# A helical minibinder against a flavodoxin-like domain

A phenylalanine on the target's last helix, beside the edge of a β-sheet, marked the site addressed by this 63-residue minibinder. The target was a flavodoxin-like domain-containing protein from Porcincola intestinalis. All structures and binding effects were computed, and none was measured.

Target sequence: MSKILVVYYSLDGNTELAANQIKDITGADLEQLIPEHEPVRKGFRKLAAGGFQALIHYKPRIKRLRHNLEDYETIVIASPVWAGTCPPAMETFLNKESFSGKEVVICACSASGKADRMIDRIRHFVGRDNTVSVTTSLVSPLKDPDKTRQRLEEFCLAWAE

Starting binder: SKEEIREELRTLRRIFKPHFNRRTYLENKDDEPSEEDREEIEELTEILQEIRAIMLRLKRMLQ

Here is the predicted structure of the unmutated complex.
């Protein structure tokens, strides 16, 4: 049984690539956060003006997790940065799931690499009851999977094994 | 012995981790990196590469 769980949300596949590479490097289990009613799914071409605002302001329920967080020693939180902070599905997870005594590591994905506000937001949710030990911020993983892999191998070296 | 190798790896990870986190912060903060920031990133990268090389050699010895 793996002692590492990667909890991630991904809309466009960037964070999903990173999460799968972390799994390949460390042997972690994966938990994808799945919103029950995501407004973008049917109206993808409407992301210009109104679609993006709906996407960042909705308050989704997420599907029941497949994994019990209590079974894991390390929780990797992998998330894109949306409007400078966590996507709504990740916010739902962080608000609703309680865990303590874990090592938490954070993998942010964005077009710019600027993730400090999201990382601080995650620390706010989990940092009192857990140790946030290592963070990384990846730029557009799908644009350069080999560079992403190299960055993730260094990242995992800092906390895995 | 393998136990000594594992202890050395734990020691190196304790050193690696804060340097890795500092580089993450400098590379990705909201402000444009200053010349001093870029110099520190280069220095951290060299340190991390040296520690990484030792850690990978030790991990191979455990296999």
């Amino acid at each position: 049984m793996s002692k590492i769980l990667v909890v991630y949300y991904s809309l466009d596949g960037n964070t999903e690539l990173a999460a799968n590479q972390i799994k390949d490097i460390t042997g972690a289990d994966l938990e994808q956060l799945i919103p029950e009613h995501e407004p973008v799914r049917k109206g993808f071409r409407k992301l210009a003006a109104g679609g993006f605002q709906a996407l960042i302001h909705y308050k989704p329920r997420i599907k029941r997790l497949r994994h019990n967080l209590e079974d894991y020693e390390t929780i990797v939180i992998a998330s894109p940065v949306w409007a400078g902070t966590c996507p709504p599905a990740m916010e739902t997870f962080l608000n609703k799931e309680s865990f303590s005594g874990k090592e938490v590591v954070i993998c942010a994905c964005s077009a710019s690499g600027k993730a400090d506000r999201m990382i601080d937001r995650i620390r706010h949710f989990v940092g009192r009851d857990n140790t946030v030990s290592v963070t990384t911020s990846l730029v557009s993983p799908l644009k350069d999977p080999d560079k992403t892999r190299q960055r993730l191998e260094e990242f995992c070296l800092a906390w895995a094994e | 012995s393998k136990e000594e190798i594992r202890e050395e790896l734990r020691t190196l990870r304790r050193i690696f981790k804060p340097h890795f986190n500092r580089r993450t912060y400098l590379e990705n903060k909201d402000d444009e990196p200053s010349e001093e920031d870029r110099e520190e990133i280069e220095e951290l990268t060299e340190i991390l590469q040296e520690i990484r090389a030792i850690m990978l050699r030790l991990k191979r010895m455990l296999q």

Below, residues numbered above 100 belong to the target and the rest to the binder. Each mutant was made from the best design so far, the parent sequence.

## The middle of helix 1

The first mutant combined F20->T, N21->I, Y25->L and D30->N. F20 had nestled among V134, T136, E154 and F155, and N21 had hydrogen-bonded to the S133 and T135 backbone. Y25 had grazed D116, and the D30 backbone had bonded to K114. The mutant was predicted to underperform the parent badly. No reliable pose emerged, plausibly because both the ring and the amide were gone.

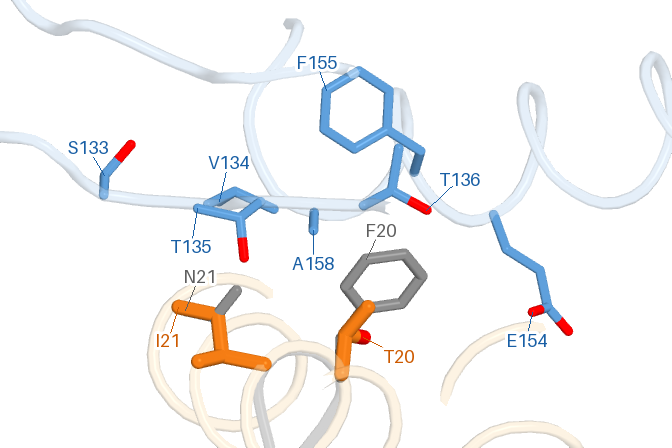
F20->T and N21->I overlaid on the parent pose near S133, T135 and F155, with old side chains gray, new ones orange and target residues blue. Only one of the repeated predictions is pictured each time, with dashes for its possible hydrogen bonds; the discussion ignores those that don't recur across predictions.

F16->V, F20->L, R23->H and K59->T altered the same ring, F16 against L157 and A158, the R23 salt bridge to E154, and a lysine skimming L157 and E161. Modelled binding was severely impaired. The pose was uncertain, and smaller aliphatic groups may have failed to replace the two rings.

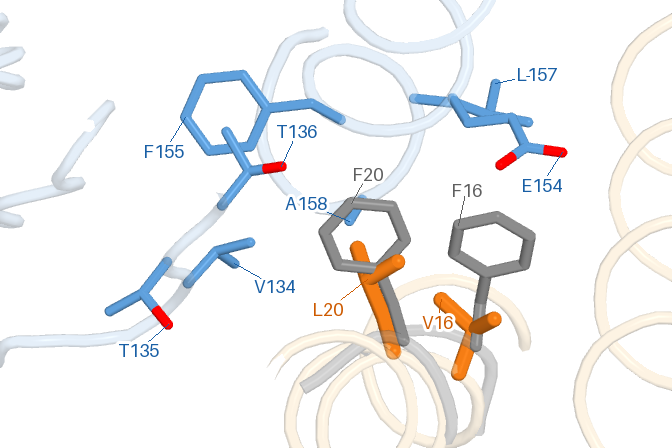
F20->L and F16->V overlaid on the parent pose near V134, F155 and A158.

F16->H came with K17->M, where the lysine had paired with E103 and lain against S133 and V134. This was a much weaker predicted binder, with no dependable placement. A more polar ring, a lost charge or both could have been responsible.

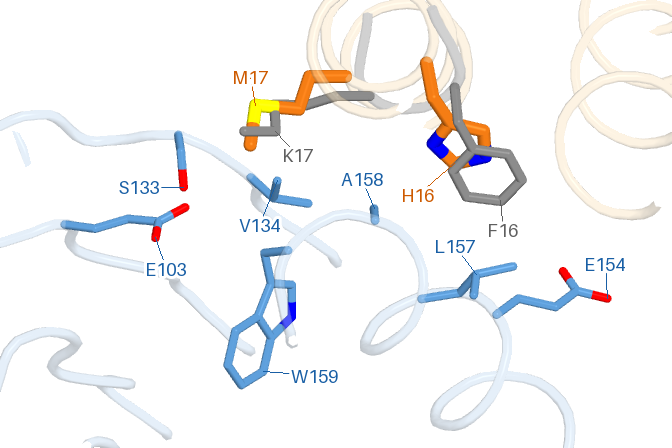
K17->M and F16->H beside E103, V134 and L157.

R13->Q, F20->D, N28->E and K59->A revisited positions 20 and 59, and changed R13 against A158, W159 and E161, and N28 against G113 and S137. The mutant fell far below the parent in the prediction. It found no convincing pose, and burying a carboxylate near E154 was one likely cost.

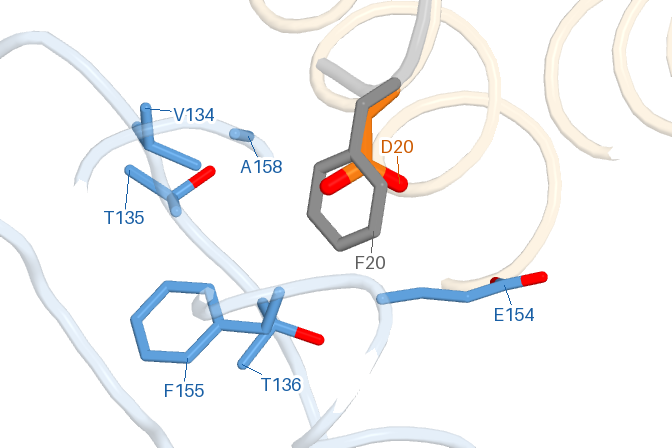
F20->D overlaid on the parent pose among V134, T136, E154 and F155.

E7->R and K17->R changed a residue with no stable target contact and the partner of E103. Predicted binding improved, and both mutations were carried forward. R17 kept the salt bridge and V134 contact while reaching the A158 backbone, and R13 gained a hydrogen bond to the A160 backbone. The guanidinium's extra donors may have helped, though E7->R could also have contributed.

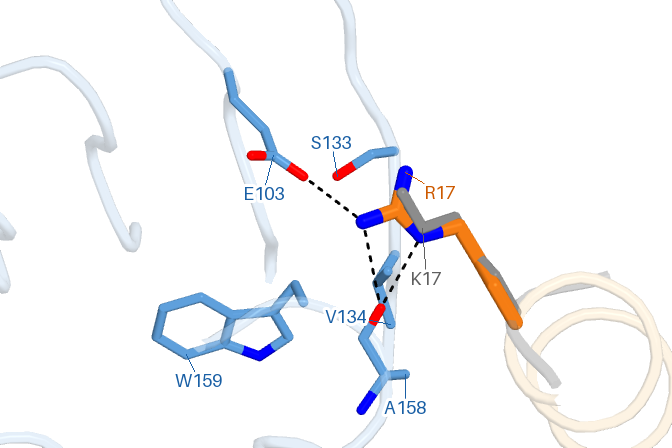
K17->R among E103, V134 and A158.

R17->H, K29->L, D30->E and Q49->D replaced that arginine, a lysine brushing K114 and D116, the loop partner of K114, and a glutamine off the interface. The result was a far weaker binder in the model, without a trustworthy pose. Histidine, short and mostly neutral, probably served E103 poorly.

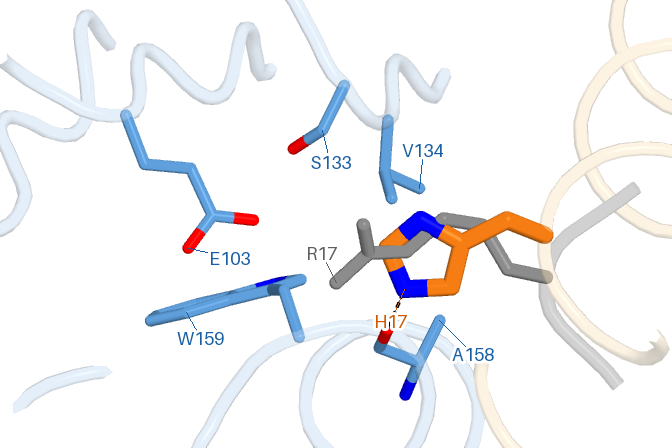
R17->H near E103, V134 and A158.

## The target's last helix and tail

R13->N was paired with D30->N. R13 had bonded to the L157 and A160 backbone and lain along the tail, while D30 had held K114. The mutant was predicted to underperform the parent. N13 bonded only to the A158 backbone, and N30 scarcely met K114. New contacts from N28 to A115 and K59 to L157 apparently did not compensate.

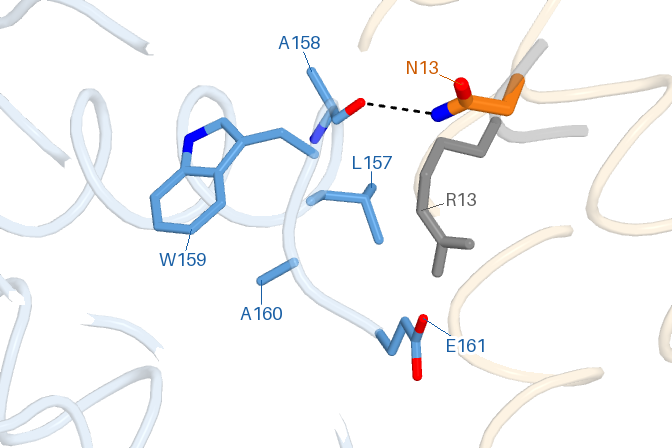
R13->N beside target residues L157 to E161.

N21->R and R52->F changed the asparagine on the strand edge and a helix 2 arginine that had paired with E153 and touched L157. Computed binding was greatly impaired. F52 lay against E153, E154 and L157, but R21 held only S133, T24 lost T135 and T136, and F20 lost T136. The long arginine may have pried helix 1 off the strand.

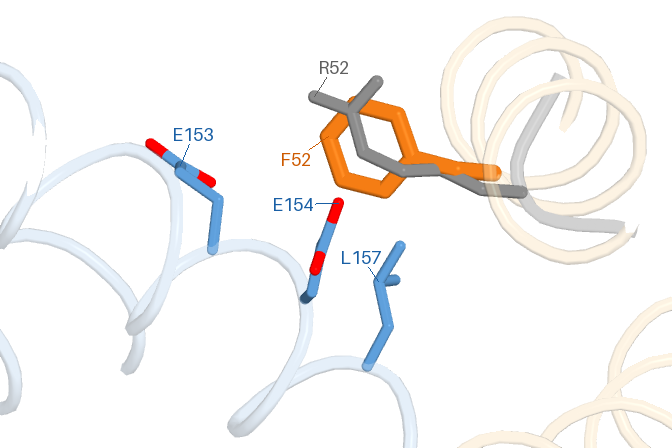
R52->F against E153, E154 and L157.

R13->L, E27->Y, K29->D and D30->Y altered the tail contact, the E27 salt bridge to R151 and two residues by K114. This was a much weaker predicted binder. L13 touched only A158, Y27 grazed G113 and R151, and D29 and Y30 made no lasting contact. F16 and R52 lost contacts too. Leucine's inability to hydrogen-bond to the tail probably contributed.

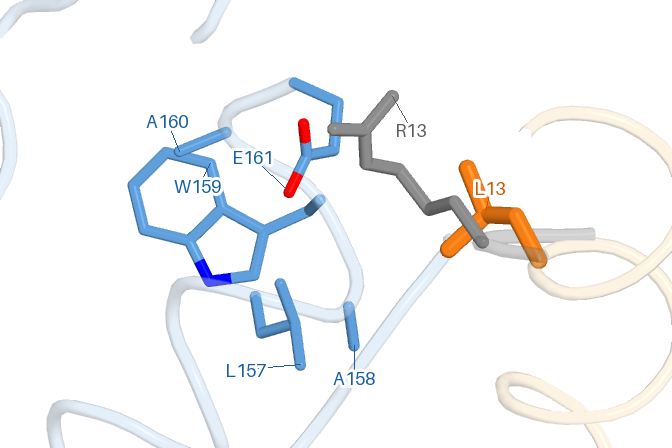
R13->L beside A158, W159 and A160.

## The end of helix 1 and the E103 salt bridge

R17->K and N28->T changed the arginine spanning E103 and A158 and an asparagine resting on S137. The mutant was predicted to outperform the parent sequence and replaced it. K17 recovered its original contacts, and T28 settled against A115, suggesting that a compact branched side chain suited this loop.

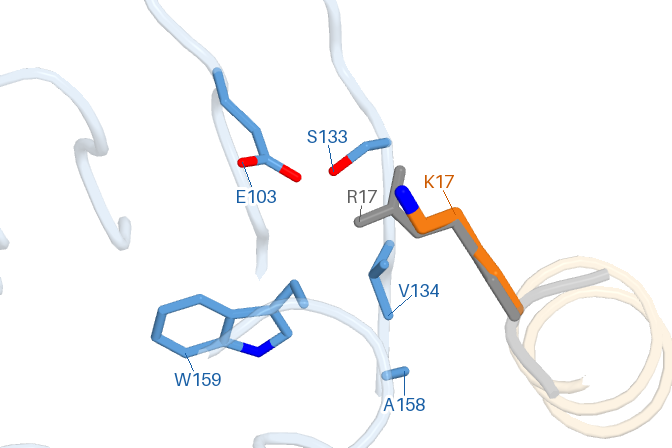
R17->K near E103, S133 and V134.

T28->N and K29->A took away that threonine on A115 and a lysine whose backbone now bonded to K114. Modelled binding was impaired. N28 hydrogen-bonded to S137, while A29 only brushed K114 and D116, so a looser hold on the loop was the likely cause.

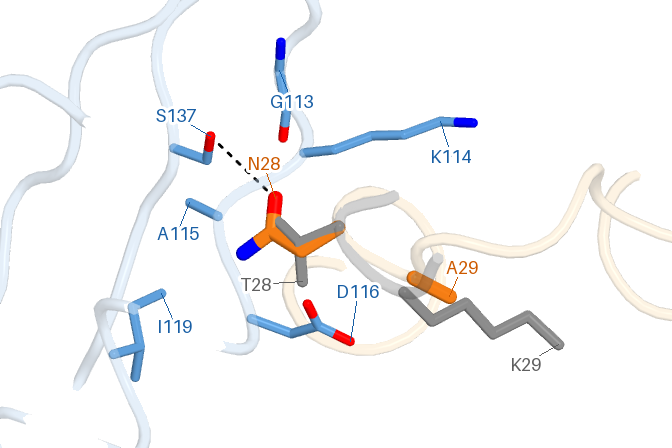
T28->N and K29->A near K114, A115, D116 and S137.

K17->R changed the E103 partner again, alongside H19->K, which lay off the interface. This was about as effective a predicted binder, and the parent stayed. R17 regained the A158 backbone bond and K19 found no partner, suggesting little difference between lysine and arginine at 17.

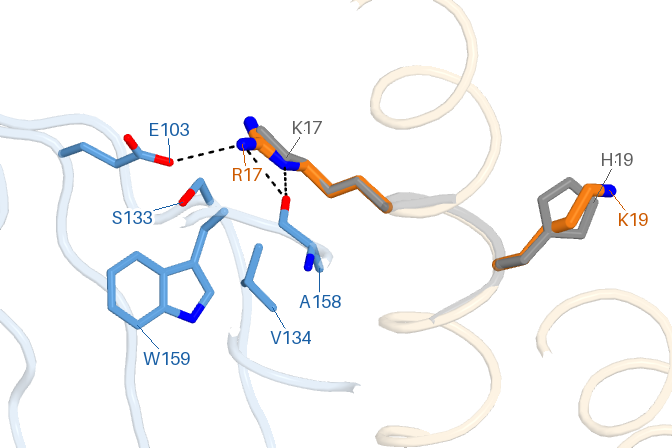
K17->R and H19->K, with E103, V134 and A158.

E27->R and K29->A changed the partners of R151 and K114. The mutant was predicted to perform much like the parent and was not kept. R27 faced the like charge of R151, and A29 lost the backbone bond. Neither original interaction seemed essential, which pointed to position 28 in the earlier loss with K29->A.

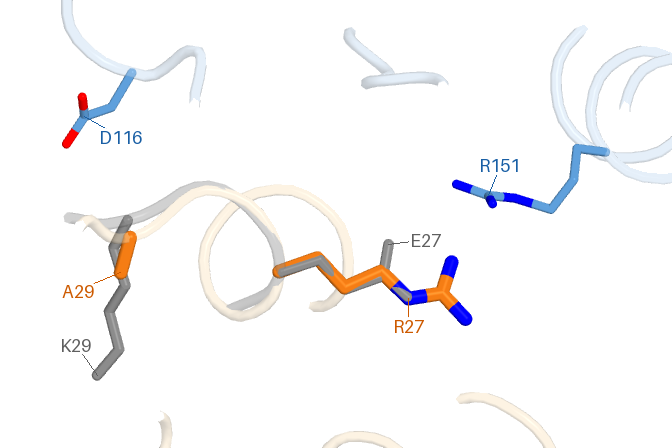
E27->R and K29->A near R151 and D116.

## Helix 2 and the connecting loop

K17->R returned at E103 with D37->T, T45->E and K59->W. D37 and T45 had lacked stable contacts, and K59 had only skimmed L157. Predicted binding improved, and all four mutations entered the parent sequence. W59 rested on L157, R17 reached A158, R52 switched from E153 to E154 and T28 gained D116, although F16 left L157 and R13 left W159. T37 and E45 stayed clear of the target. An indole covering the leucine was a plausible explanation, but it was never tested alone.

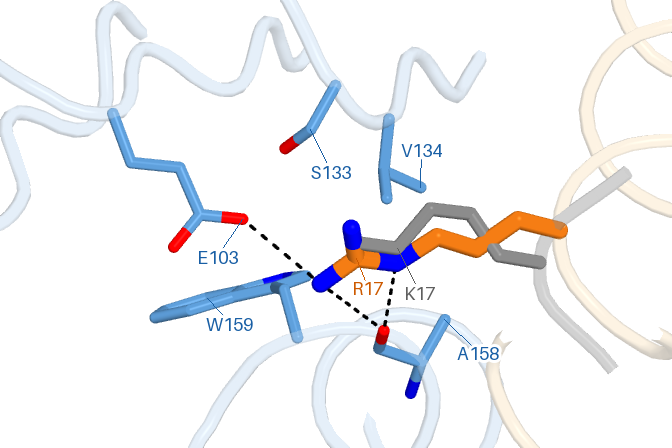
K17->R beside E103, V134 and A158.

D31->R and R52->E reversed the charges of a residue grazing K114 and a partner of E154. This was a comparable binder in the model and was not adopted. R31 bonded to S112 and lay against K114, while E52 touched L157 and the like-charged E154. A gain and a loss may have cancelled.

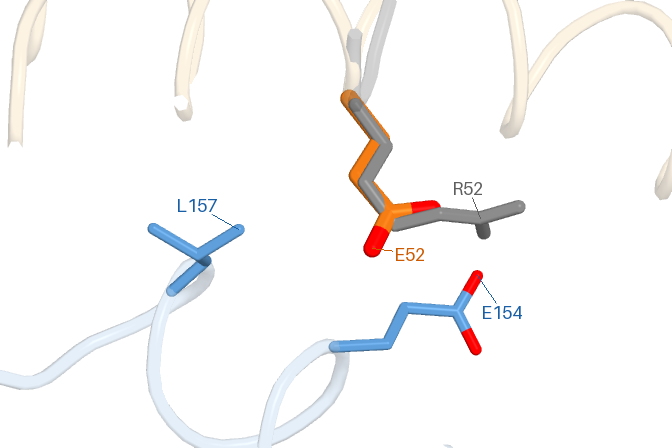
R52->E beside E154 and L157.

## The two ends of the helix 1 footprint

R17->N and T28->F replaced the E103 partner and a threonine that had met A115 and D116 through packing and backbone hydrogen bonds. The mutant was predicted to roughly match the parent, which was retained. N17 kept V134 and A158, and F28 spread over G113, K114, S137 and V139. That packing and a new salt bridge from R13 to E161 may have offset losing E103.

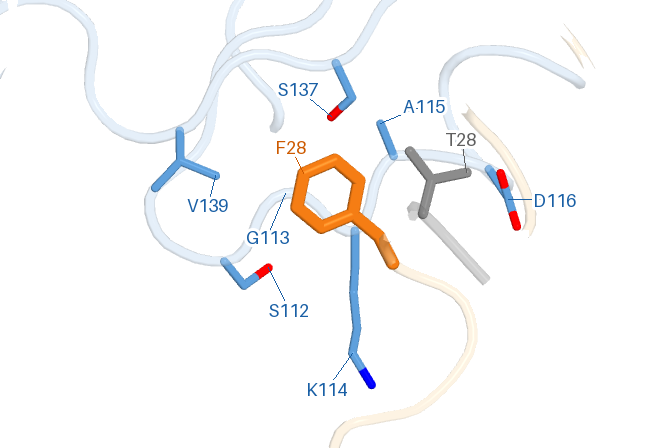
T28->F among G113, K114, S137 and V139.

E27->W and L48->I changed the R151 partner and a leucine at the fringe of E154. Computed binding was impaired. Both new side chains made only glancing contact, while T28 lost its backbone bonds and F16 lost E154. Since arginine had been tolerated at 27, the bulky ring seemed a likelier cause than the missing salt bridge.

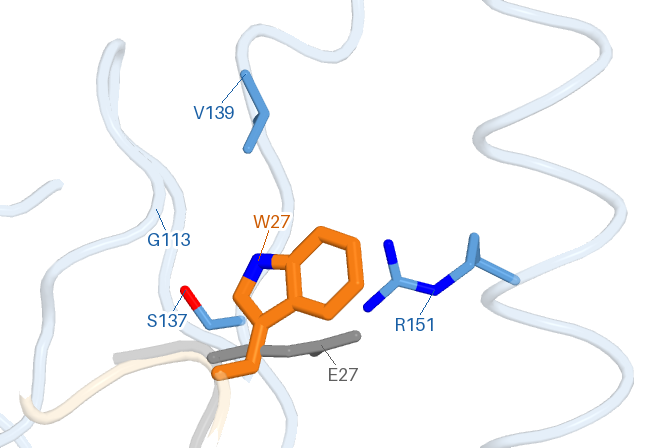
E27->W near G113 and R151.

R13->K and R23->M replaced one arginine bonded to the L157 and A160 backbone and another paired with E154 near R151. This was a far weaker predicted binder, with no credible pose. Charge alone may not have sufficed at 13, but losing R23 could equally have mattered.

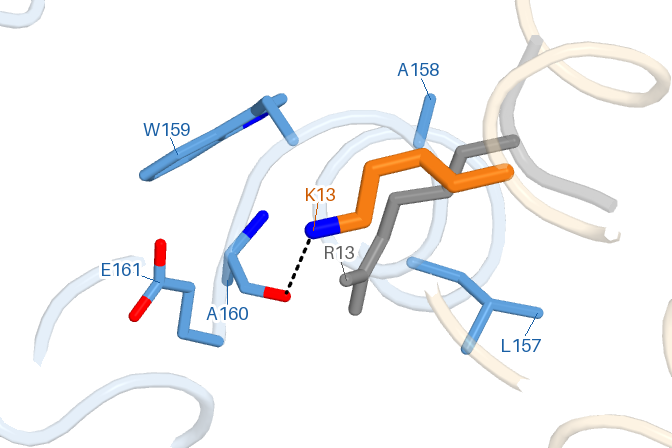
R13->K beside L157, A158 and A160.

R13->D and D31->T changed the same tail-binding arginine and the aspartate grazing K114. The mutant was predicted to underperform the parent by a wide margin and could not be placed reliably. Aspartate cannot donate hydrogen bonds to backbone carbonyls and was probably repelled by E161.

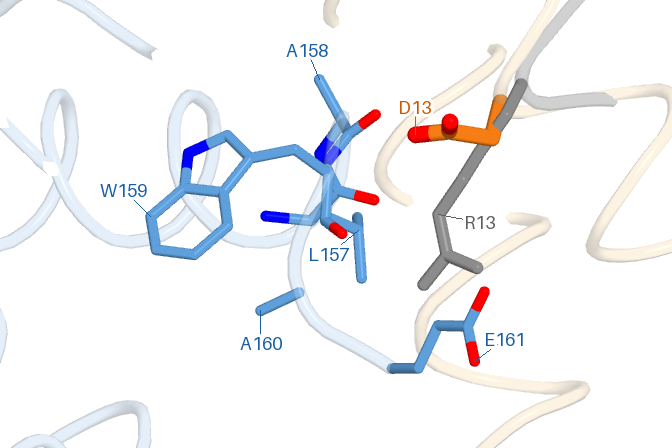
R13->D overlaid on the parent pose near L157, A160 and E161.

## The interface as a whole

The best design carried E7->R, K17->R, N28->T, D37->T, T45->E and K59->W. It was predicted to bind far better than the start, with a confidently modelled interface.

Final binder: SKEEIRRELRTLRRIFRPHFNRRTYLETKDDEPSEETREEIEELEEILQEIRAIMLRLWRMLQ

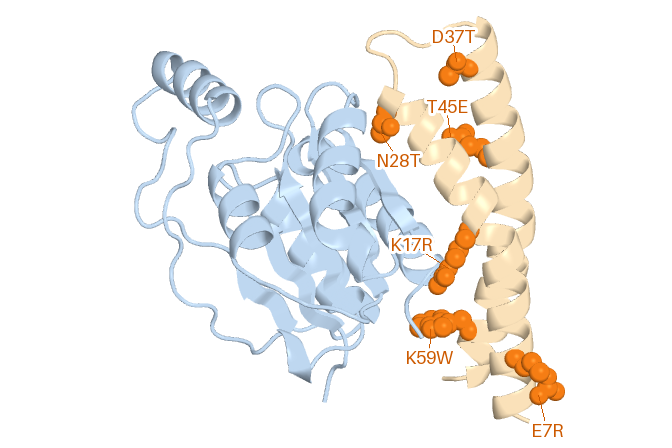
The final complex, with the target pale blue, the binder pale orange and side chains that differ from the start as orange spheres.

The predictions favored phenylalanines at 16 and 20 against the target's last helix and neighboring strand, with small polar N21 and T24 bonding to the strand's backbone. They favored arginine at 13 for the tail and at 23 for E154. Every mutant altering 13, 16, 20, 21 or 23 lost ground, although none was a single mutation.

Position 17 accepted lysine or arginine facing E103, or asparagine when accompanied by F28. Threonine at 28 on the A115 loop and tryptophan at 59 over L157 each came with predicted gains, while charge reversals at 27, 31 and 52 were tolerated in the combinations tried. The predictions argued against shrinking the central rings or making them polar, crowding the strand edge at 21, placing an aromatic at 27, and giving up R13.